# Interface mutations in a minibinder against an actinomycete serine hydrolase

Target, a serine hydrolase family protein from Actinomycetes: MTTATTPRRASIIHGYGATPDDHWFGWLAGRLRADGVPTTIPALPETLAPDPARWEETVRDQLGTPDEGSIVVAHSLGCLAVLRVLRSLPGQWRLGELVLVSGFVDRLPTLPDLDAFIGDGCDVTGLGDRIGRLMVLRSDADPVVPTGHTDRLARLLGVSPKVVPGAGHFLGSEGITSVPEVWEAIAA

Starting minibinder, 66 residues: MSEQERIIRELWERYPEPKNPIESIAALAFIARELEAEGVEITDFDEFYEEFKEAYKEVFGRDFKL

Here is the predicted structure of the unmutated complex.
């Protein structure tokens, strides 16, 4: 079976204002690496004044050509960057697993300064068909991303969101330094 | 100083200073929830927000910004 023989490797894509060392990213990378899965958390450029083209370039360079062994976990604005890269990839690529934490493709009323980055979002039509396992994760009440935005993204991708009570926007400052639901999604 | 004002200051003294607008939004939501968990109902959000900003300035020496 191709999945049984395809080497697994993971990419963790942070969001606005974050670094690879923030929140739960290091915890997840540690768990993956302990399981023998090479894992990278690229530092996206200018995280407080993000540029769509530079973010997409960095994410595209990290992902290369995905396959059934590729695992991508993204948070917040990083979800949009990943989706845009996947949409831009030529040919008949496949992605083993995608986990989108607090993702969205709509402008955020709480953060209008991101309107230039977010623009019209991303057309995700058909992306779900190229992904082996797809999870959209959100909290029960996210102060940054309206839960309806993430629910809409999940619907467009053809999945139901998994709801994690009490997680807010999944920030280290909110006490979220691990997310077992993400690990459970990818550890199988 | 009211109990509400005191608790907000205590929360800011323990809470990481927000470094970006996302953390600022999350801090506002967190402190409001913790205040209510302490049994203090927020009945005037404008008053709460002014007290929230004043406590921030006293703890960190800067104006709070969203």

The site consists of target loops. Nonpolar side chains, including target Tyr16, Leu111, Pro143, Val144 and Leu171, lie alongside polar ones, including target Asp22, Ser173 and Glu174. The binder presents its second helix and the preceding loop to this surface.

All structures and outcomes are computed, not measured, and each effect comes from comparing predicted interfaces. Each candidate is built on the template, the best design so far. Residues belong to the binder unless marked as the target's.

## 1. Lys19Tyr + Ile25Arg

Loop residue Lys19 has no stable contact, while helical Ile25 rests against target Thr110, Leu111, Pro143 and Val144. Judged against the template, the pair confers essentially no change in predicted binding and is not kept.

Tyr19 and Arg25 hydrogen-bond to the backbones of target Gly17 and Thr110, respectively, and Tyr15 and Asn20 gain contacts. These additions may offset the nonpolar packing lost at position 25.

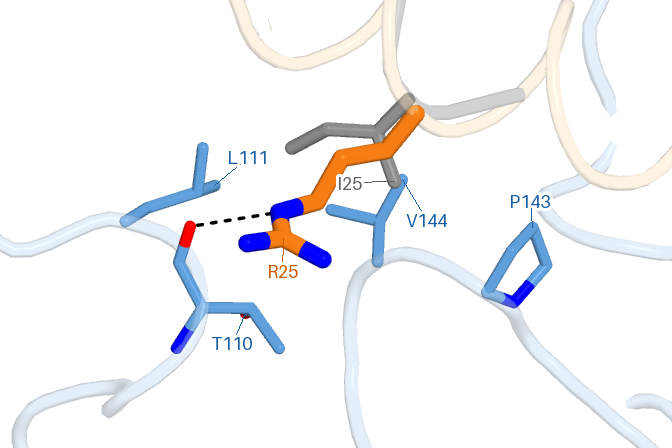
Ile25Arg, with the old side chain gray, the new one orange, and target Thr110, Leu111, Pro143 and Val144 blue. Throughout, dashed lines are the polar contacts of just the one model drawn; the text follows the consensus of the predictions, so the two can differ.

## 2. Lys19Arg + Glu23Asp

Lys19 lacks a partner, and helical Glu23 grazes target Leu171 and Ser173. The predicted outcome is no real change in binding, so the template stands.

Arg19 forms a salt bridge with target Asp22, and Asp23 hydrogen-bonds to target Ser173. The contacts do not explain why no gain follows.

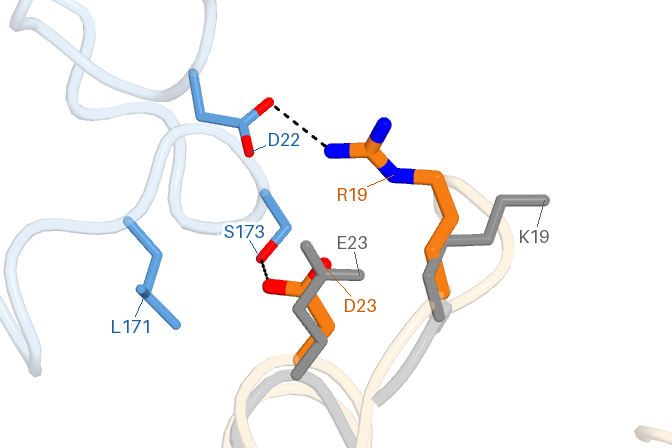
Lys19Arg + Glu23Asp with target Asp22, Leu171 and Ser173.

## 3. Pro21Val + Ala26His + Arg33Val

Along the helix, Pro21 meets target Tyr16, Ala26 meets target Glu174, and Arg33 skims target Ala141. This candidate is predicted to be a far poorer binder than the template and is discarded.

It cannot be placed reliably on the target. Histidine may crowd a space that suits alanine, although any of the mutations could be responsible.

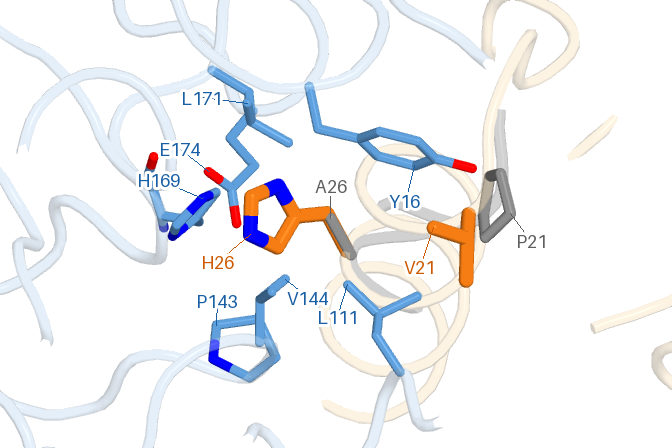
Pro21Val + Ala26His overlaid on the template's pose, with target residues including Tyr16 and Glu174.

## 4. Glu23Trp + Ile25Val

Glu23 lightly contacts target Leu171 and Ser173, and Ile25 spans target Thr110, Leu111, Pro143 and Val144. The variant's predicted engagement with the target fades sharply, and it is dropped.

No dependable bound arrangement emerges. Tryptophan may be too bulky here, and valine may be too short to bridge the target loops.

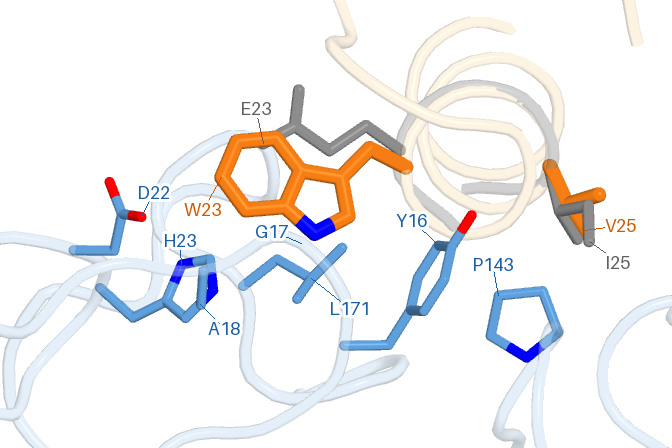
Glu23Trp + Ile25Val with target residues including His23, Pro143 and Leu171.

## 5. Pro21Leu + Ile22Trp

Pro21 touches target Tyr16, and its helical neighbor Ile22 sits among target Tyr16, Leu111, Val144 and Leu171. Relative to the template, the pair confers greatly diminished predicted binding and is rejected.

The binder's placement is uncertain. The indole may overfill the space at position 22, or losing proline may alter the start of the helix.

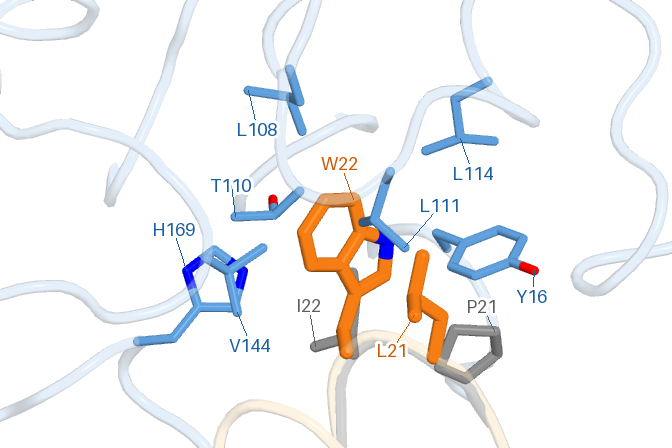
Pro21Leu + Ile22Trp overlaid on the template's pose, near target Tyr16, Leu111 and Val144.

## 6. Ile22Lys + Ile25Leu

Together these isoleucines cover target Tyr16, Thr110, Leu111, Pro143, Val144 and Leu171. The outcome is a large loss of predicted binding, and the template is retained.

The complex is too uncertain to assign contacts. Burying a charged lysine among nonpolar groups is a plausible cause, though leucine's different branching may contribute.

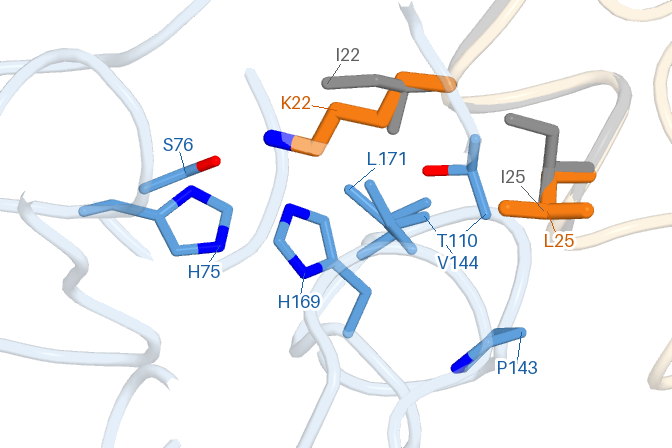
Ile22Lys + Ile25Leu overlaid on the template's pose, near target Thr110, Pro143, Val144 and Leu171.

## 7. Lys19Val + Ile25Met

Lys19 makes no lasting contact, whereas Ile25 lies against target Thr110, Leu111, Pro143 and Val144. The candidate is modelled as a poorer binder than the template and is set aside.

Val19 finds no partner, and Met25 keeps only target Thr110. The lost packing probably outweighs new contacts from Asn20 to target Leu48 and from Glu23 to target Ser173.

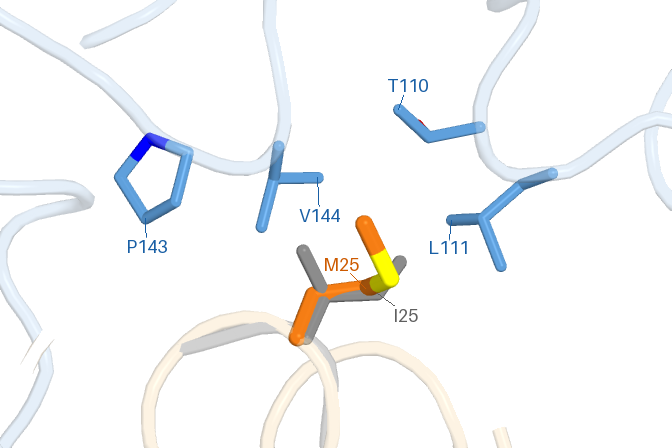
Ile25Met with target Thr110, Leu111, Pro143 and Val144.

## 8. Lys19Arg + Phe30His

Neither Lys19 nor helical Phe30 contacts the target consistently. The variant's predicted engagement intensifies, and it becomes the template.

Arg19 pairs with target Asp22, while His30 has no stable contact. Guanidinium suits a carboxylate partner, but the same salt bridge brings no net gain in candidate 2. Either Asp23 cancels its benefit there, or His30 helps indirectly here.

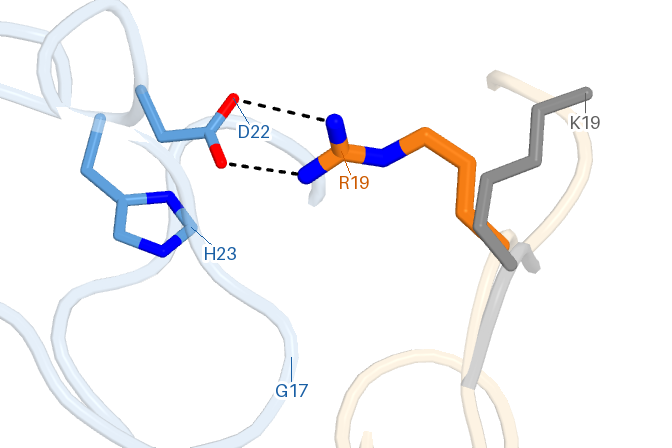
Lys19Arg with target Gly17, Asp22 and His23.

## 9. Tyr15Trp + Ile22Val

Loop residue Tyr15 leans on target Ser173 and hydrogen-bonds to its backbone; Ile22 contacts target Tyr16, Leu111, Val144 and Leu171. Judged against the template, the pair confers improved predicted binding and is carried forward.

Trp15 loses the hydrogen bond but covers target Ser173 and Glu174, and Val22 retains target Tyr16 and Leu171. The broader ring may help, or the smaller valine may let the helix seat more easily.

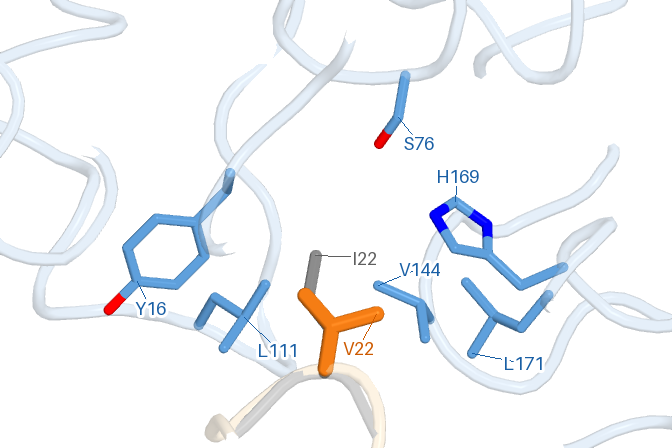
Ile22Val with target residues including Tyr16, Leu111, Val144 and Leu171.

## 10. Trp15Asn + Pro21Thr + Glu34Gln

Trp15 covers target Ser173 and Glu174, Pro21 meets target Tyr16, and helical Glu34 has no regular partner. The outcome is a predicted gain in binding, and all three mutations enter the template.

Asn15 only brushes target Ser173, and Gln34 stays unengaged. Thr21 and Val22 now reach target Leu111, while Asn20 trades packing against target Gly17 for target Tyr16 and Leu48. A better fit at the start of the helix may explain the gain, but no mutation is tested alone.

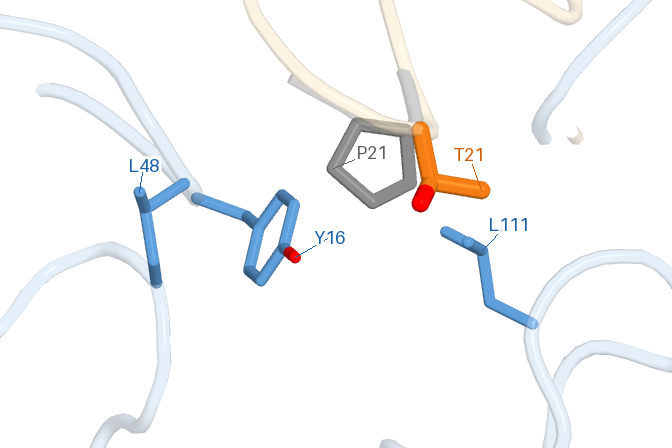
Pro21Thr with target Tyr16, Leu48 and Leu111.

## 11. Glu23Tyr + Ala29Met

Glu23 grazes target His23, Leu171 and Ser173, and helical Ala29 abuts target Pro143. This candidate is expected to bind far more poorly than the template and is not adopted.

Tyr23 hydrogen-bonds to target His23 and lies against target Leu171, Met29 keeps target Pro143, and His30 bonds to the backbone of target Ser173. However, Asn20 loses its hydrogen bond to target Gly17, Val22 loses target Leu171, and Ile25 loses target Leu111. The larger side chains appear to gain contacts at the expense of more valuable ones.

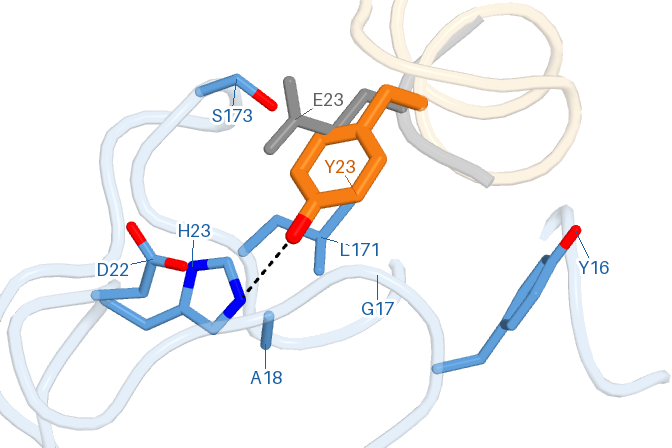
Glu23Tyr with target residues including His23, Leu171 and Ser173.

## 12. Arg19Lys + Asn20Phe + Ala26Tyr

Arg19 pairs with target Asp22, and Ala26 meets target Glu174. Asn20 lies against target Tyr16 and Leu48 and hydrogen-bonds to the backbone of target Gly17. The variant's modelled engagement fades steeply, leaving the template unchanged.

No clear binding mode is found. Phenylalanine cannot replace asparagine's polar amide, and either new ring may clash with the target.

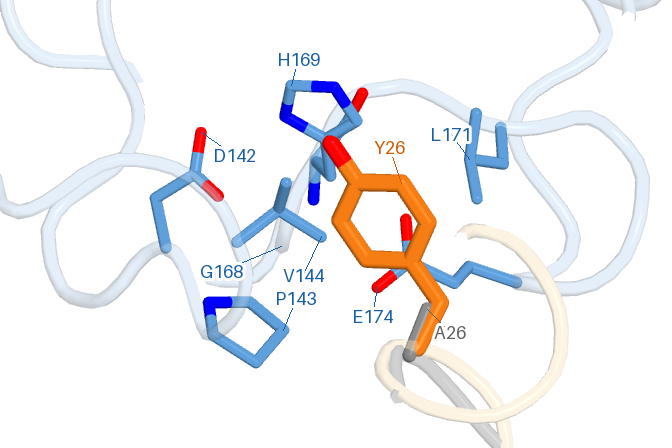
Ala26Tyr overlaid on the template's pose, near target Pro143, His169 and Glu174.

## 13. Asn20Leu + Glu23Leu

Asn20 engages target Tyr16, Gly17 and Leu48, while Glu23 skims target His23, Leu171 and Ser173. Compared with the template, the pair confers much weaker predicted binding and is discarded.

The binder's position is unresolved. As in candidate 12, losing the Asn20 amide may remove an anchor to the target backbone, although Leu23 could share responsibility.

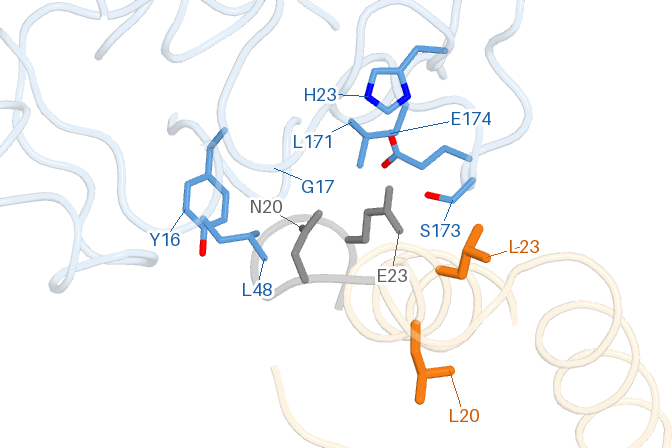
Asn20Leu + Glu23Leu overlaid on the template's pose, near target Tyr16, Gly17, His23 and Leu48.

## 14. Arg19Lys + Val22Leu + Ile25Gly

Arg19 bridges to target Asp22. Val22 and Ile25 share target Leu111 and Val144 and together reach target Tyr16, Thr110, Pro143 and Leu171. The computed outcome is a large loss of binding, so the template stays.

No trustworthy complex results. Glycine removes a packing side chain and tends to destabilize helices, making it a likely contributor.

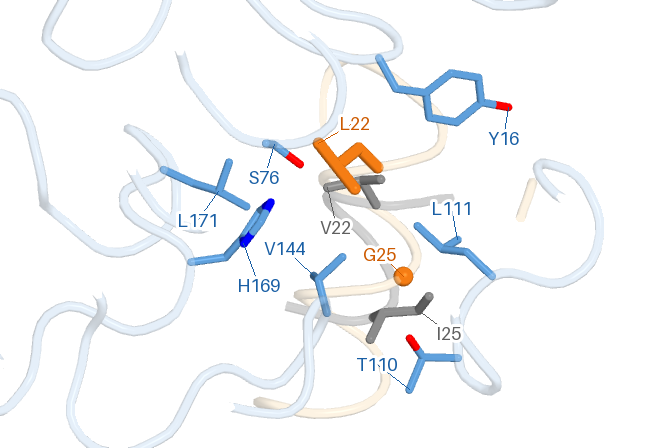
Val22Leu + Ile25Gly with target residues including Tyr16, Thr110, Leu111 and Val144.

## 15. Pro16Ala + Arg19Glu + Ala29Thr

Loop residue Pro16 touches target Ser173, Arg19 pairs with target Asp22, and Ala29 meets target Pro143. The candidate is predicted to be a much poorer binder than the template and is dropped.

Its orientation on the target is uncertain. Glu19 may repel target Asp22, while alanine could loosen the loop and branched threonine could disturb the helix.

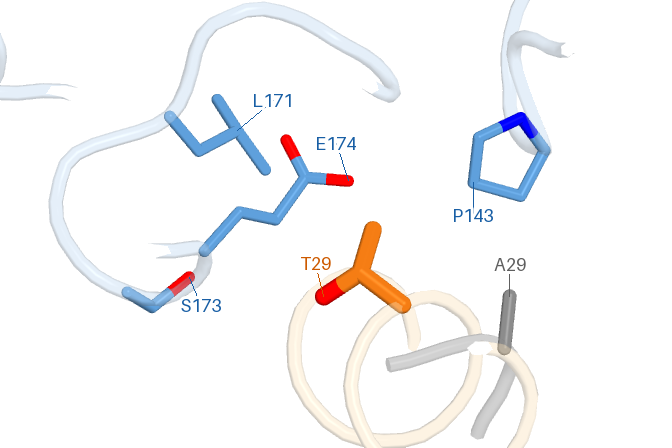
Ala29Thr with target Pro143, Leu171, Ser173 and Glu174.

## 16. Val22Ile + Ala29Trp + His30Lys

Val22 contacts target Tyr16, Leu111, Val144 and Leu171, Ala29 meets target Pro143, and His30 now rests on target Glu174. The variant's predicted engagement fades, and it is not kept.

Ile22 has the same partners as valine, Trp29 covers target Asp142 and Pro143, and Lys30 hydrogen-bonds to the backbone of target Ser173. Pro16 loses that serine, suggesting that added bulk shifts the binder.

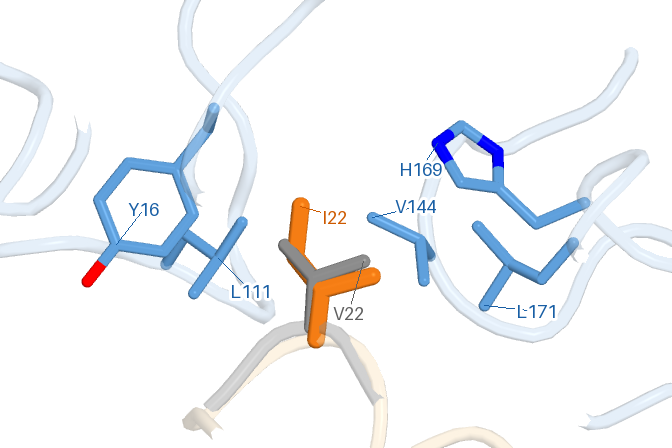
Val22Ile with target Tyr16, Leu111, Val144, His169 and Leu171.

## 17. Pro16Met + Glu23Pro + Arg33Phe

Pro16 touches target Ser173, Glu23 grazes target His23, Leu171 and Ser173, and Arg33 now forms a salt bridge with target Glu174. Judged against the template, these mutations confer greatly diminished predicted binding and are rejected.

New contacts cannot be assigned with confidence. Proline may distort the helix, and phenylalanine cannot maintain the salt bridge.

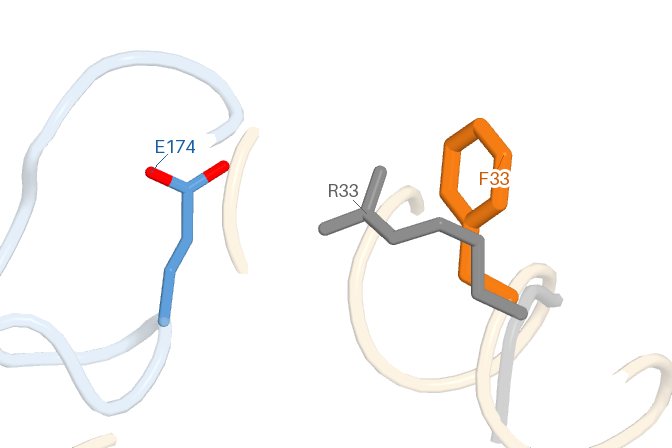
Arg33Phe overlaid on the template's pose, with target Glu174.

## Final design

Candidate 10 is the best overall. It carries Tyr15Asn + Lys19Arg + Pro21Thr + Ile22Val + Phe30His + Glu34Gln, has a confidently modelled interface, and is predicted to bind far better than the starting design.

Final sequence: MSEQERIIRELWERNPEPRNTVESIAALAHIARQLEAEGVEITDFDEFYEEFKEAYKEVFGRDFKL

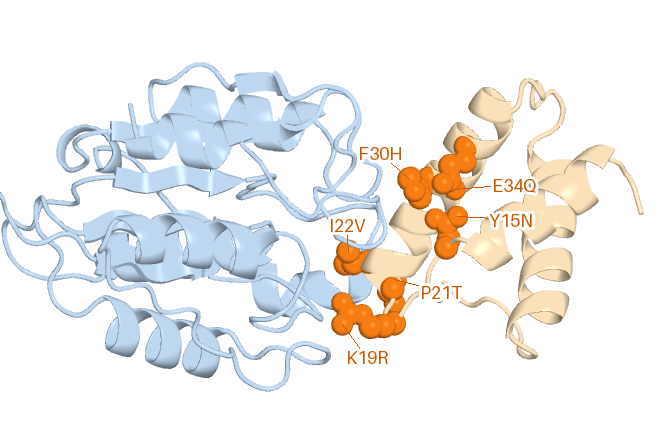
The final complex, with the target pale blue, the binder pale orange, and side chains that differ from the start as orange spheres.

## What the predictions favor

The predictions favor compact, branched nonpolar side chains at the center of the interface: Val22 against target Tyr16, Leu111, Val144 and Leu171, and Ile25 across target Thr110, Leu111, Pro143 and Val144. Thr21 adds contact with target Leu111, while small Ala26 and Ala29 appear to let the helix lie close.

Around this center, they favor Asn20 hydrogen-bonded to the backbone of target Gly17, and arginines at positions 19 and 33 facing target Asp22 and Glu174. Pro16 and His30 add packing against target Ser173 and Glu174, respectively.

They disfavor lysine or tryptophan at position 22, glycine at 25, bulk at 26 or 29, an acid at 19, and hydrophobic replacements at 20 or 23. Extra contacts at the edge seem a poor trade for central packing. Because every candidate combines mutations, these preferences for individual positions remain inferences.